Q: Which surface of the bacterial sulfur carrier protein ThiS does this antibody Fv cover?

A: It covers several strands, their neighbouring loops and the C-terminal tail. The structures and binding effects described here are computed, not measured, and may be mistaken.

Q: Here is the target: MVNSEIRINGRSEPLVHATVADLVAGKGVEPQGRGVAVAVNGQIVPRTAWPDTRLAPGDAVEIVRALKGG

And here is the starting design: VH: QVQLVQSGAEVKETGESLNISCKVSGNSFTYLSYSWVRQMPGNGLEWMGRIFPEDSEINYRPSFQGHVTISADKSTSTAYLQWRSLKASDTAMYYCARFNYPIDPDSSELGNSAIWGQGTMVTVSS VL: EIVMTQSPLTLPVTPGAPASISCRSSQSLLDSNGNTYLDWYLQKPGQSPQLLIYLVSNRASGVPDRFSGSGSGTDFTLKISRVEAEDVGVYYCMQSLETRDFGQGTRLEIK

Structure prediction before any mutation:
């Protein structure tokens, strides 16, 4: 938390989530929501791998979603 | 970076069927949405509909519902626009597009901004 | 469907002069998440459309700072502080709150 950070969409935040699944849920992404892509350190993480993909200090995470208008 | 590459120009007659394609590079195809946009000669842009490949949900502009079919093949990262019976008024340029909002500029695959295909010109004569 | 209305439909401009394009939506484009889903596109002659401005006022990568967007709710404006020859083309506003709807387009011409 205070001792570790992660970048999410270019913005530094405290690392408070263990996995990609926990992170995206904390961002209000429904587990079954459509139109969401996640990359960690430039690599796409398939939705099926979100629960098993652990986050580490210094990771660069990108979350892109087709909001509302798709 | 991600590219949307469309199939080539088509010259068809009324009543014929047609399937045009939009192949998306990279590994994000399944997880985002892809739209088709029509531009009739000398006219503006018209959103036709979109598909979410992950669950195959499709939304059509009502005026295109029943006239065209939008589909996707996840295994080939390709979106399709299909007609069962072309009309002369289908003569137009057709674009595929992925609409998303900017993220970290260091991202290599998810990028920032809308990405458009090069267009497919369809000419329908009687 | 959200009706998007642009004015003017044709805009002749002297090189170096400012230009302003209006776009109005039939309903508010403000979402409960605080974002307003209004984007601007330019289609240069013979090319695919390209994103200029997203979410009212954010310039897309590579777009010169002479382009700016503003507005809220239902009323939006695109401004070009000094028109250059390369700015010729058709400008479209687009709502992305609920599916997609484009304005009719504004043809910017050099006179």
């Amino acid at each position: 938390m205070v001792n570790s950070e992660i970048r999410i969409n270019g913005r530094s935040e405290p690392l408070v989530h263990a996995t990609v699944a926990d992170l995206v849920a904390g961002k209000g992404v429904e587990p079954q929501g459509r139109g969401v892509a996640v990359a960690v350190n430039g690599q796409i993480v398939p939705r099926t791998a979100w629960p098993d993909t652990r986050l580490a200090p210094g990771d660069a995470v990108e979350i892109v979603r087709a909001l509302k208008g798709g | 970076q991600v590219q949307l590459v469309q199939s080539g120009a088509e010259v068809k007659e009324t009543g014929e069927s047609l399937n045009i394609s939009c192949k998306v590079s990279g590994n994000s195809f399944t997880y985002l949405s892809y739209s088709w946009v029509r531009q009739m000669p000398g006219n503006g842009l018209e959103w036709m509909g979109r598909i979410f490949p992950e669950d195959s949900e499709i939304n059509y502009r009502p005026s295109f519902q029943g006239h065209v079919t939008i589909s996707a093949d996840k295994s080939t990262s390709t979106a399709y626009l299909q007609w069962r019976s072309l009309k002369a008024s289908d003569t137009a340029m057709y674009y595929c597009a992925r609409f998303n909002y900017p993220i970290d500029p260091d991202s290599s695959e998810l990028g920032n901004s809308a990405i458009w295909g090069q267009g497919t010109m369809v000419t329908v004569s009687s | 469907e959200i009706v998007m209305t642009q004015s003017p439909l044709t805009l002749p401009v002297t090189p170096g002069a400012p230009a302003s394009i209006s776009c109005r939506s039939s309903q508010s484009l403000l979402d409960s998440n605080g974002n307003t889903y209004l984007d601007w596109y330019l289609q240069k002659p013979g090319q695919s459309p390209q994103l200029l401005i997203y979410l009212v006022s954010n310039r897309a990568s590579g777009v010169p700072d002479r382009f700016s967007g503003s507005g809220s709710g239902t009323d939006f404006t695109l401004k070009i502080s000094r028109v250059e020859a390369e700015d010729v083309g058709v400008y479209y506003c687009m709502q992305s709150l609920e599916t997609r709807d484009f304005g009719q387009g504004t043809r910017l011409e050099i006179k």

How are the residues labelled?

A: Numbering is sequential along each chain. Antibody residues carry HC for the heavy chain or LC for the light, and all others belong to the target. Each mutant is built on the working design, the best so far, and compared with it.

Q: What happens with HC Y31K?

A: The modelled interaction gets weaker. HC Tyr31, in CDR-H1, lies against target Ala37, Ile44 and Pro46, while its backbone hydrogen-bonds to Gly35 and Val36. The mutant has no reliable pose, but a flexible, charged lysine is probably a poor cover for that nonpolar patch. Tyrosine stays.

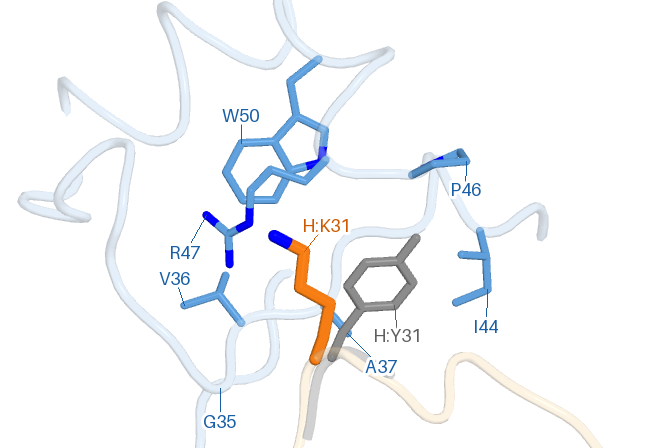
HC Y31K is overlaid on the earlier pose near target Ala37, Ile44 and Pro46, with the old side chain gray, the new one orange and target residues blue. Throughout, dashed lines are the polar contacts of just the one model drawn; some don't hold up in repeat predictions, and the text doesn't count them.

Q: And HC D55G?

A: The modelled interface deteriorates, so the edit is dropped. HC Asp55, in CDR-H2, forms a salt bridge with target Arg34. The mutant's placement is uncertain, though glycine has no side chain to offer the arginine and may also loosen the loop.

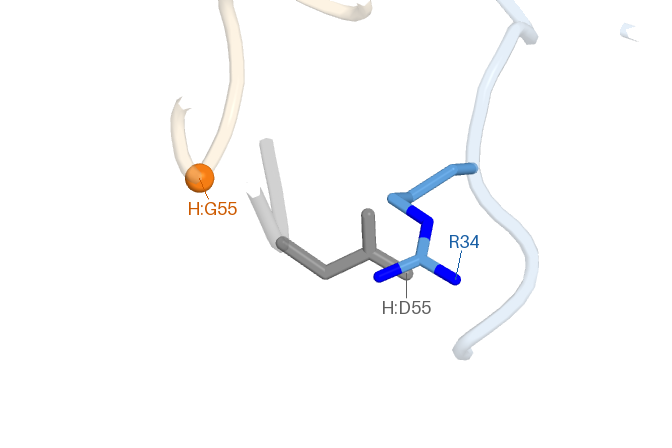
HC D55G is shown with target Arg34.

Q: How does HC R50K fare?

A: It gives a weaker modelled interaction. HC Arg50, also in CDR-H2, hydrogen-bonds to the backbone of target Gly69 and rests against Gly70. No trustworthy pose emerges with lysine, which keeps the charge but may miss arginine's reach and flat, hydrogen-bonding tip. Arginine remains.

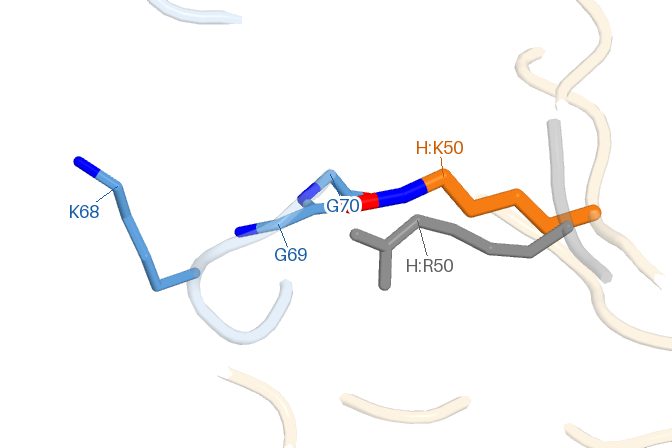
HC R50K is shown beside target Lys68, Gly69 and Gly70.

Q: What about HC D55Q together with HC N100T?

A: The modelled interface improves, and this mutant becomes the working design. HC Gln55 lies against target Arg34 without the former salt bridge. In CDR-H3, HC Asn100 touches only Val64, whereas threonine also reaches Arg65 and Ala66, perhaps because its branched side chain fits the strand more snugly.

The gain comes despite HC Leu110 losing Ile44 and HC Arg50 now sitting near the like-charged Arg34. Since the edits arrive together, neither can take the credit alone.

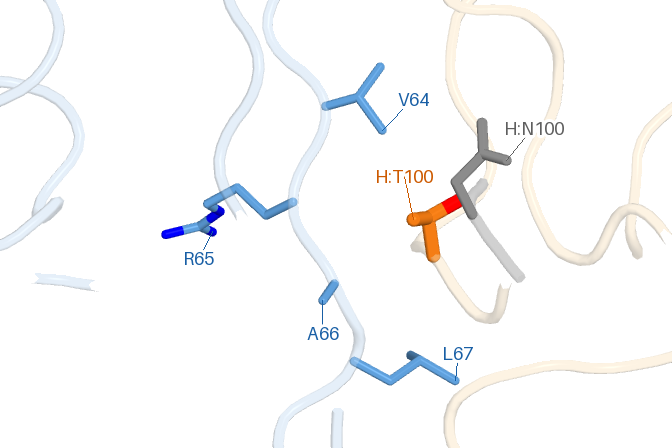
HC N100T is shown with target Val64, Arg65, Ala66 and Leu67.

Q: What does HC Q55V do?

A: The modelled interaction gets much weaker, and glutamine is retained. The mutant cannot be placed reliably, so the fate of the contact with target Arg34 is unknown. Considering glycine too, this position seems to prefer a polar side chain that can meet the arginine, as aspartate and glutamine do.

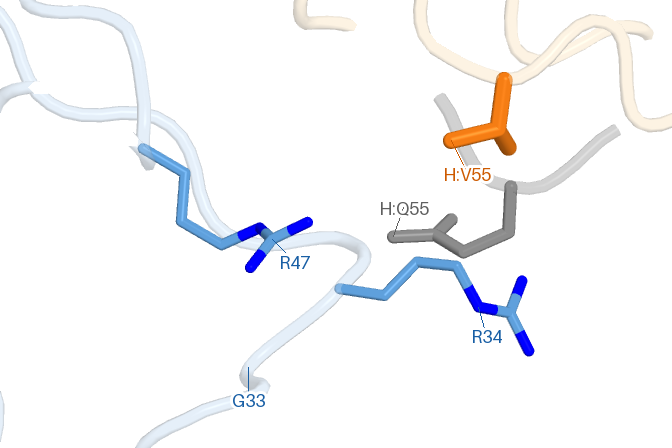
HC Q55V is shown near target Gly33, Arg34 and Arg47.

Q: And HC F52L?

A: Here the modelled interface deteriorates sharply. HC Phe52, in CDR-H2, contacts target Arg34, Gly35 and Gly70. A flat ring suits an arginine side chain and the exposed backbone of glycines, and leucine probably cannot match that surface, although its own pose is unresolved. Phenylalanine stays.

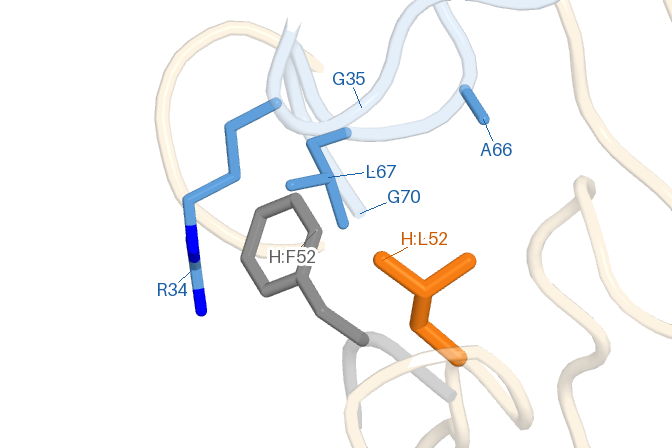
HC F52L is shown among target Arg34, Gly35 and Gly70.

Q: What comes of HC Y31F?

A: A much weaker modelled interaction, so it is set aside. HC Tyr31 still covers target Ala37, Ile44 and Pro46 and bonds to Val36 through its backbone. Phenylalanine removes only the hydroxyl, yet leaves no dependable pose. That suggests the hydroxyl matters, but the contacts do not explain why.

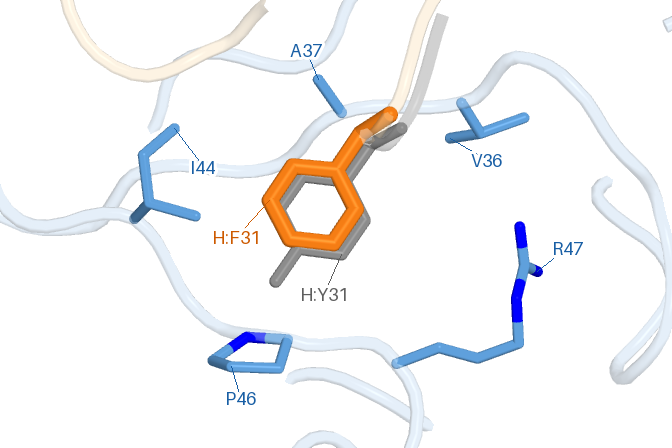
HC Y31F is shown with target Val36, Ala37, Ile44 and Pro46.

Q: How about HC I103Q with LC L97E?

A: The modelled interface deteriorates, and neither edit is kept. HC Gln103, in CDR-H3, touches target Val64 as isoleucine does. In CDR-L3, LC Leu97 only grazes Lys68 and Gly69, while glutamate makes a salt bridge with Lys68.

Elsewhere, HC Asn27 loses Ile44, HC Phe99 stops resting against Leu67, and LC Ser96 loses its backbone hydrogen bond with Gly69. These losses may outweigh the new charge pair, but cannot be assigned to either edit.

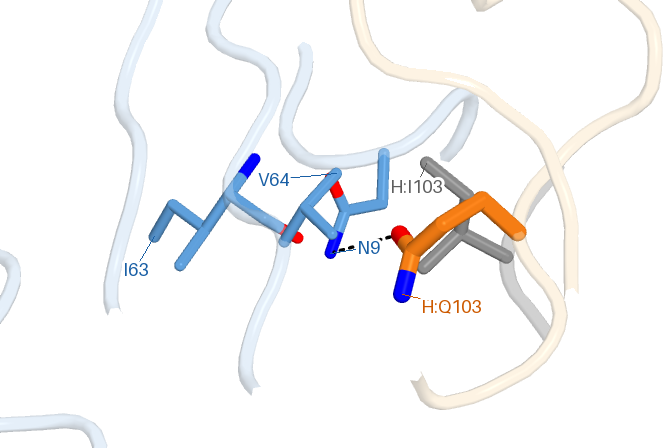
HC I103Q is shown near target Asn9, Ile63 and Val64.

Q: What about HC L32I with HC S33H?

A: The modelled interaction gets far weaker, and both are discarded. In CDR-H1, HC Leu32 nestles against target Gly35, Val36, Ala37 and Val64, while HC Ser33 just brushes Ala66 and Gly70. The mutant's arrangement is uncertain. Isoleucine's different branching or histidine's bulk could spoil the fit, and the pair does not separate those possibilities.

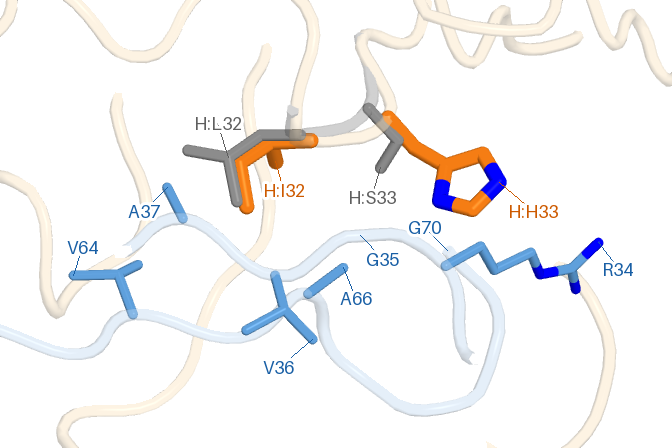
HC L32I and HC S33H are overlaid on the earlier pose near target Gly35, Ala37, Val64, Ala66 and Gly70.

Q: What is the effect of LC R100V?

A: The modelled interaction gets stronger, making this the working design. LC Arg100, in CDR-L3, touches target Leu67 and Gly70 and hydrogen-bonds to the Gly70 backbone. Valine makes only glancing contact with Gly69 and Gly70, but HC Ser33 now bonds to the Gly70 backbone and HC Leu32 gains Arg65. Replacing the long arginine with a medium-sized side chain may let the tail settle against the heavy chain.

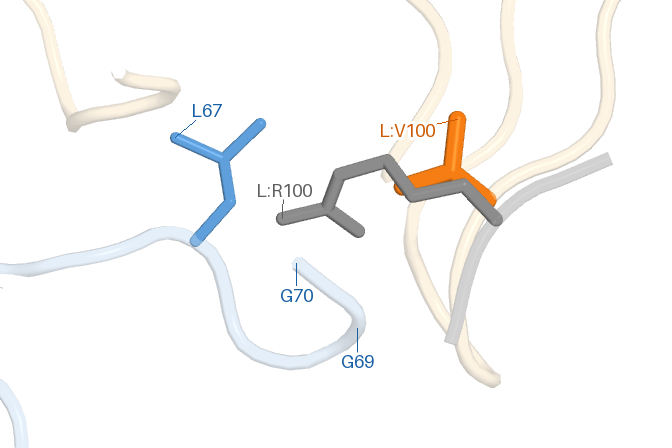
LC R100V is shown with target Leu67, Gly69 and Gly70.

Q: And HC S33N?

A: The modelled interface deteriorates greatly, so serine stays. Its hydrogen bond to the backbone of target Gly70 lies at the very tip of the tail. Asparagine can also donate hydrogen bonds, but yields no credible pose. As with the histidine mutant, a larger side chain may lack room here.

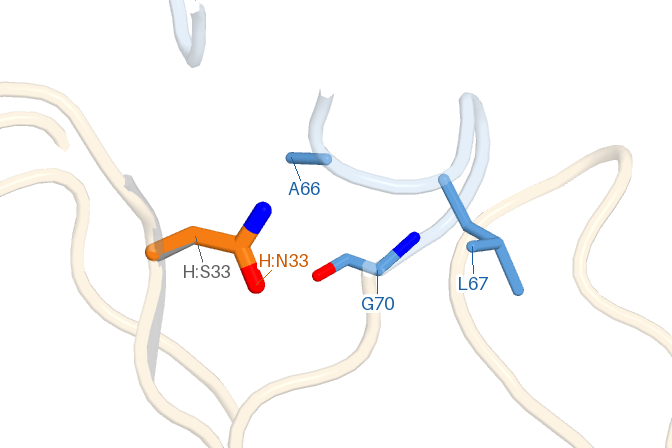
HC S33N is overlaid on the earlier pose beside target Ala66, Leu67 and Gly70.

Q: How does LC V100A turn out?

A: The modelled interaction gets weaker, and valine is kept. Of valine's faint contacts with target Gly69 and Gly70, alanine retains only the latter. Meanwhile HC Arg50 gains a hydrogen bond to the Lys68 backbone, HC Phe99 meets Gly70 and LC Ser96 leans on Gly69, so the contacts do not readily explain the decline. Valine may fill a space that alanine leaves open and arginine crowds.

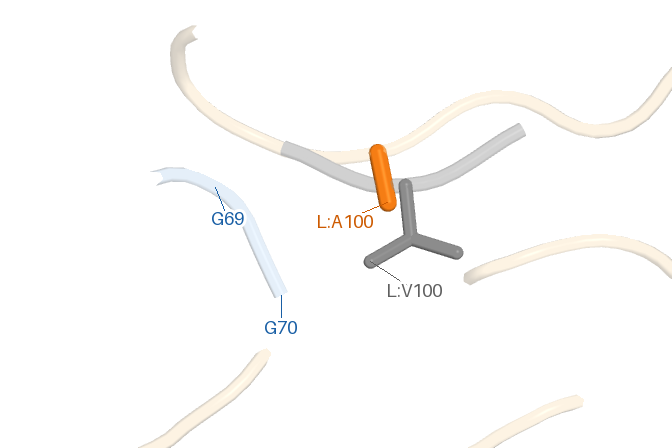
LC V100A is shown beside target Gly69 and Gly70.

Q: What happens with HC Y101N?

A: The modelled interface improves, and the edit joins the working design. HC Tyr101, in CDR-H3, lies against target Arg65 and shares a backbone hydrogen bond with it. Asparagine keeps the bond and gives up the packing, while HC Arg50 gains a hydrogen bond to the Lys68 backbone and contact with Gly70. The ring appears dispensable, and losing it may help the tail seat itself.

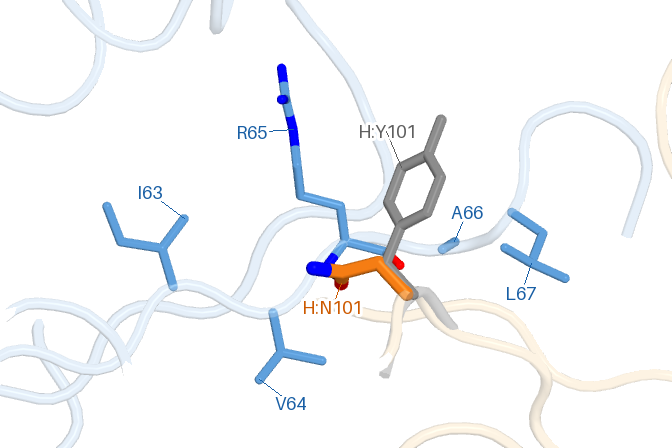
HC Y101N is shown along target Val64, Arg65 and Ala66.

Q: And HC F99I?

A: The modelled interaction gets far weaker, so phenylalanine remains. HC Phe99, in CDR-H3, both rests against target Leu67 and pairs with its backbone. The mutant has no well-defined pose. Isoleucine is also hydrophobic, but its branching close to the backbone and smaller surface may disturb that arrangement.

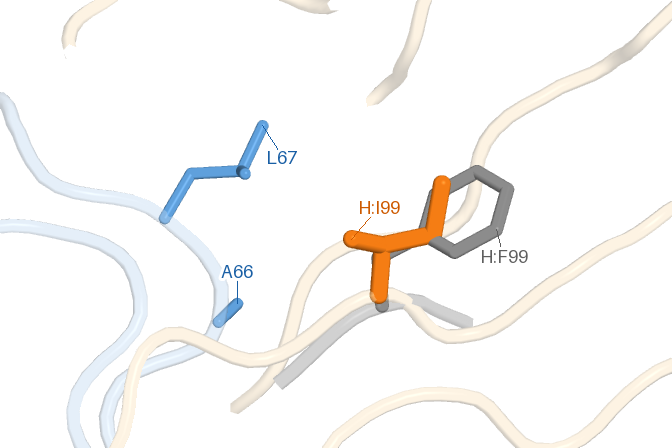
HC F99I is shown with target Ala66 and Leu67.

Q: What does HC Y31I do?

A: The modelled interface deteriorates markedly, and tyrosine is retained. Isoleucine keeps target Ala37 but loses Ile44, Pro46 and the backbone bond with Val36. HC Leu32 trades Arg65 for Gly35, and HC Phe52 picks up Ala66. Alongside lysine and phenylalanine, this suggests the site prefers the whole tyrosine, ring and hydroxyl together.

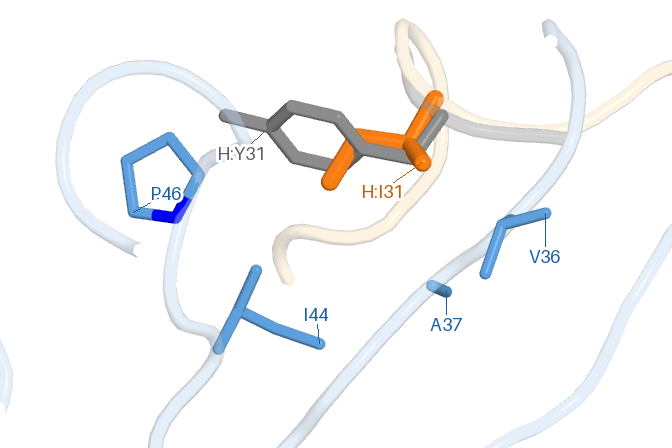
HC Y31I is shown with target Val36, Ala37, Ile44 and Pro46.

Q: Which design is best overall?

A: The one carrying HC D55Q, HC N100T, HC Y101N and LC R100V. Its modelled interaction is much stronger than the starting design's, and its interface is predicted with confidence.

Its sequence is: VH: QVQLVQSGAEVKETGESLNISCKVSGNSFTYLSYSWVRQMPGNGLEWMGRIFPEQSEINYRPSFQGHVTISADKSTSTAYLQWRSLKASDTAMYYCARFTNPIDPDSSELGNSAIWGQGTMVTVSS VL: EIVMTQSPLTLPVTPGAPASISCRSSQSLLDSNGNTYLDWYLQKPGQSPQLLIYLVSNRASGVPDRFSGSGSGTDFTLKISRVEAEDVGVYYCMQSLETVDFGQGTRLEIK

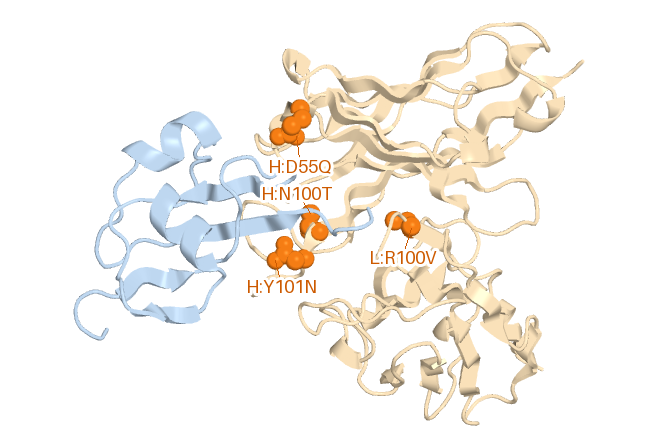
The final complex shows the target in pale blue, the binder in pale orange and the side chains changed from the start as orange spheres.

Q: What does this target want from a binder?

A: The predictions favor nonpolar cover for the patch around target Ala37, Ile44 and Val64, supplied by HC Tyr31, HC Leu32 and the unvaried HC Leu110. Target Arg34 suits an aromatic ring at HC position 52 and a polar side chain at HC position 55. Three acidic residues, none tested by an edit, form salt bridges: HC Glu57 with Arg34, HC Glu54 with Arg47 and LC Asp31 with Lys68.

The target's last strand and tail are held largely through their backbone, by HC Asn101, HC Phe99, HC Arg50, HC Ser33 and LC Ser96, with HC Thr100 lying alongside Val64 and Arg65. Here the predictions favor a ring at HC position 99, asparagine over tyrosine at HC position 101 and a medium-sized nonpolar side chain at LC position 100.

They argue against enlarging HC Ser33, against glycine or valine at HC position 55, and against even conservative-looking replacements of HC Tyr31, HC Arg50, HC Phe52 and HC Phe99.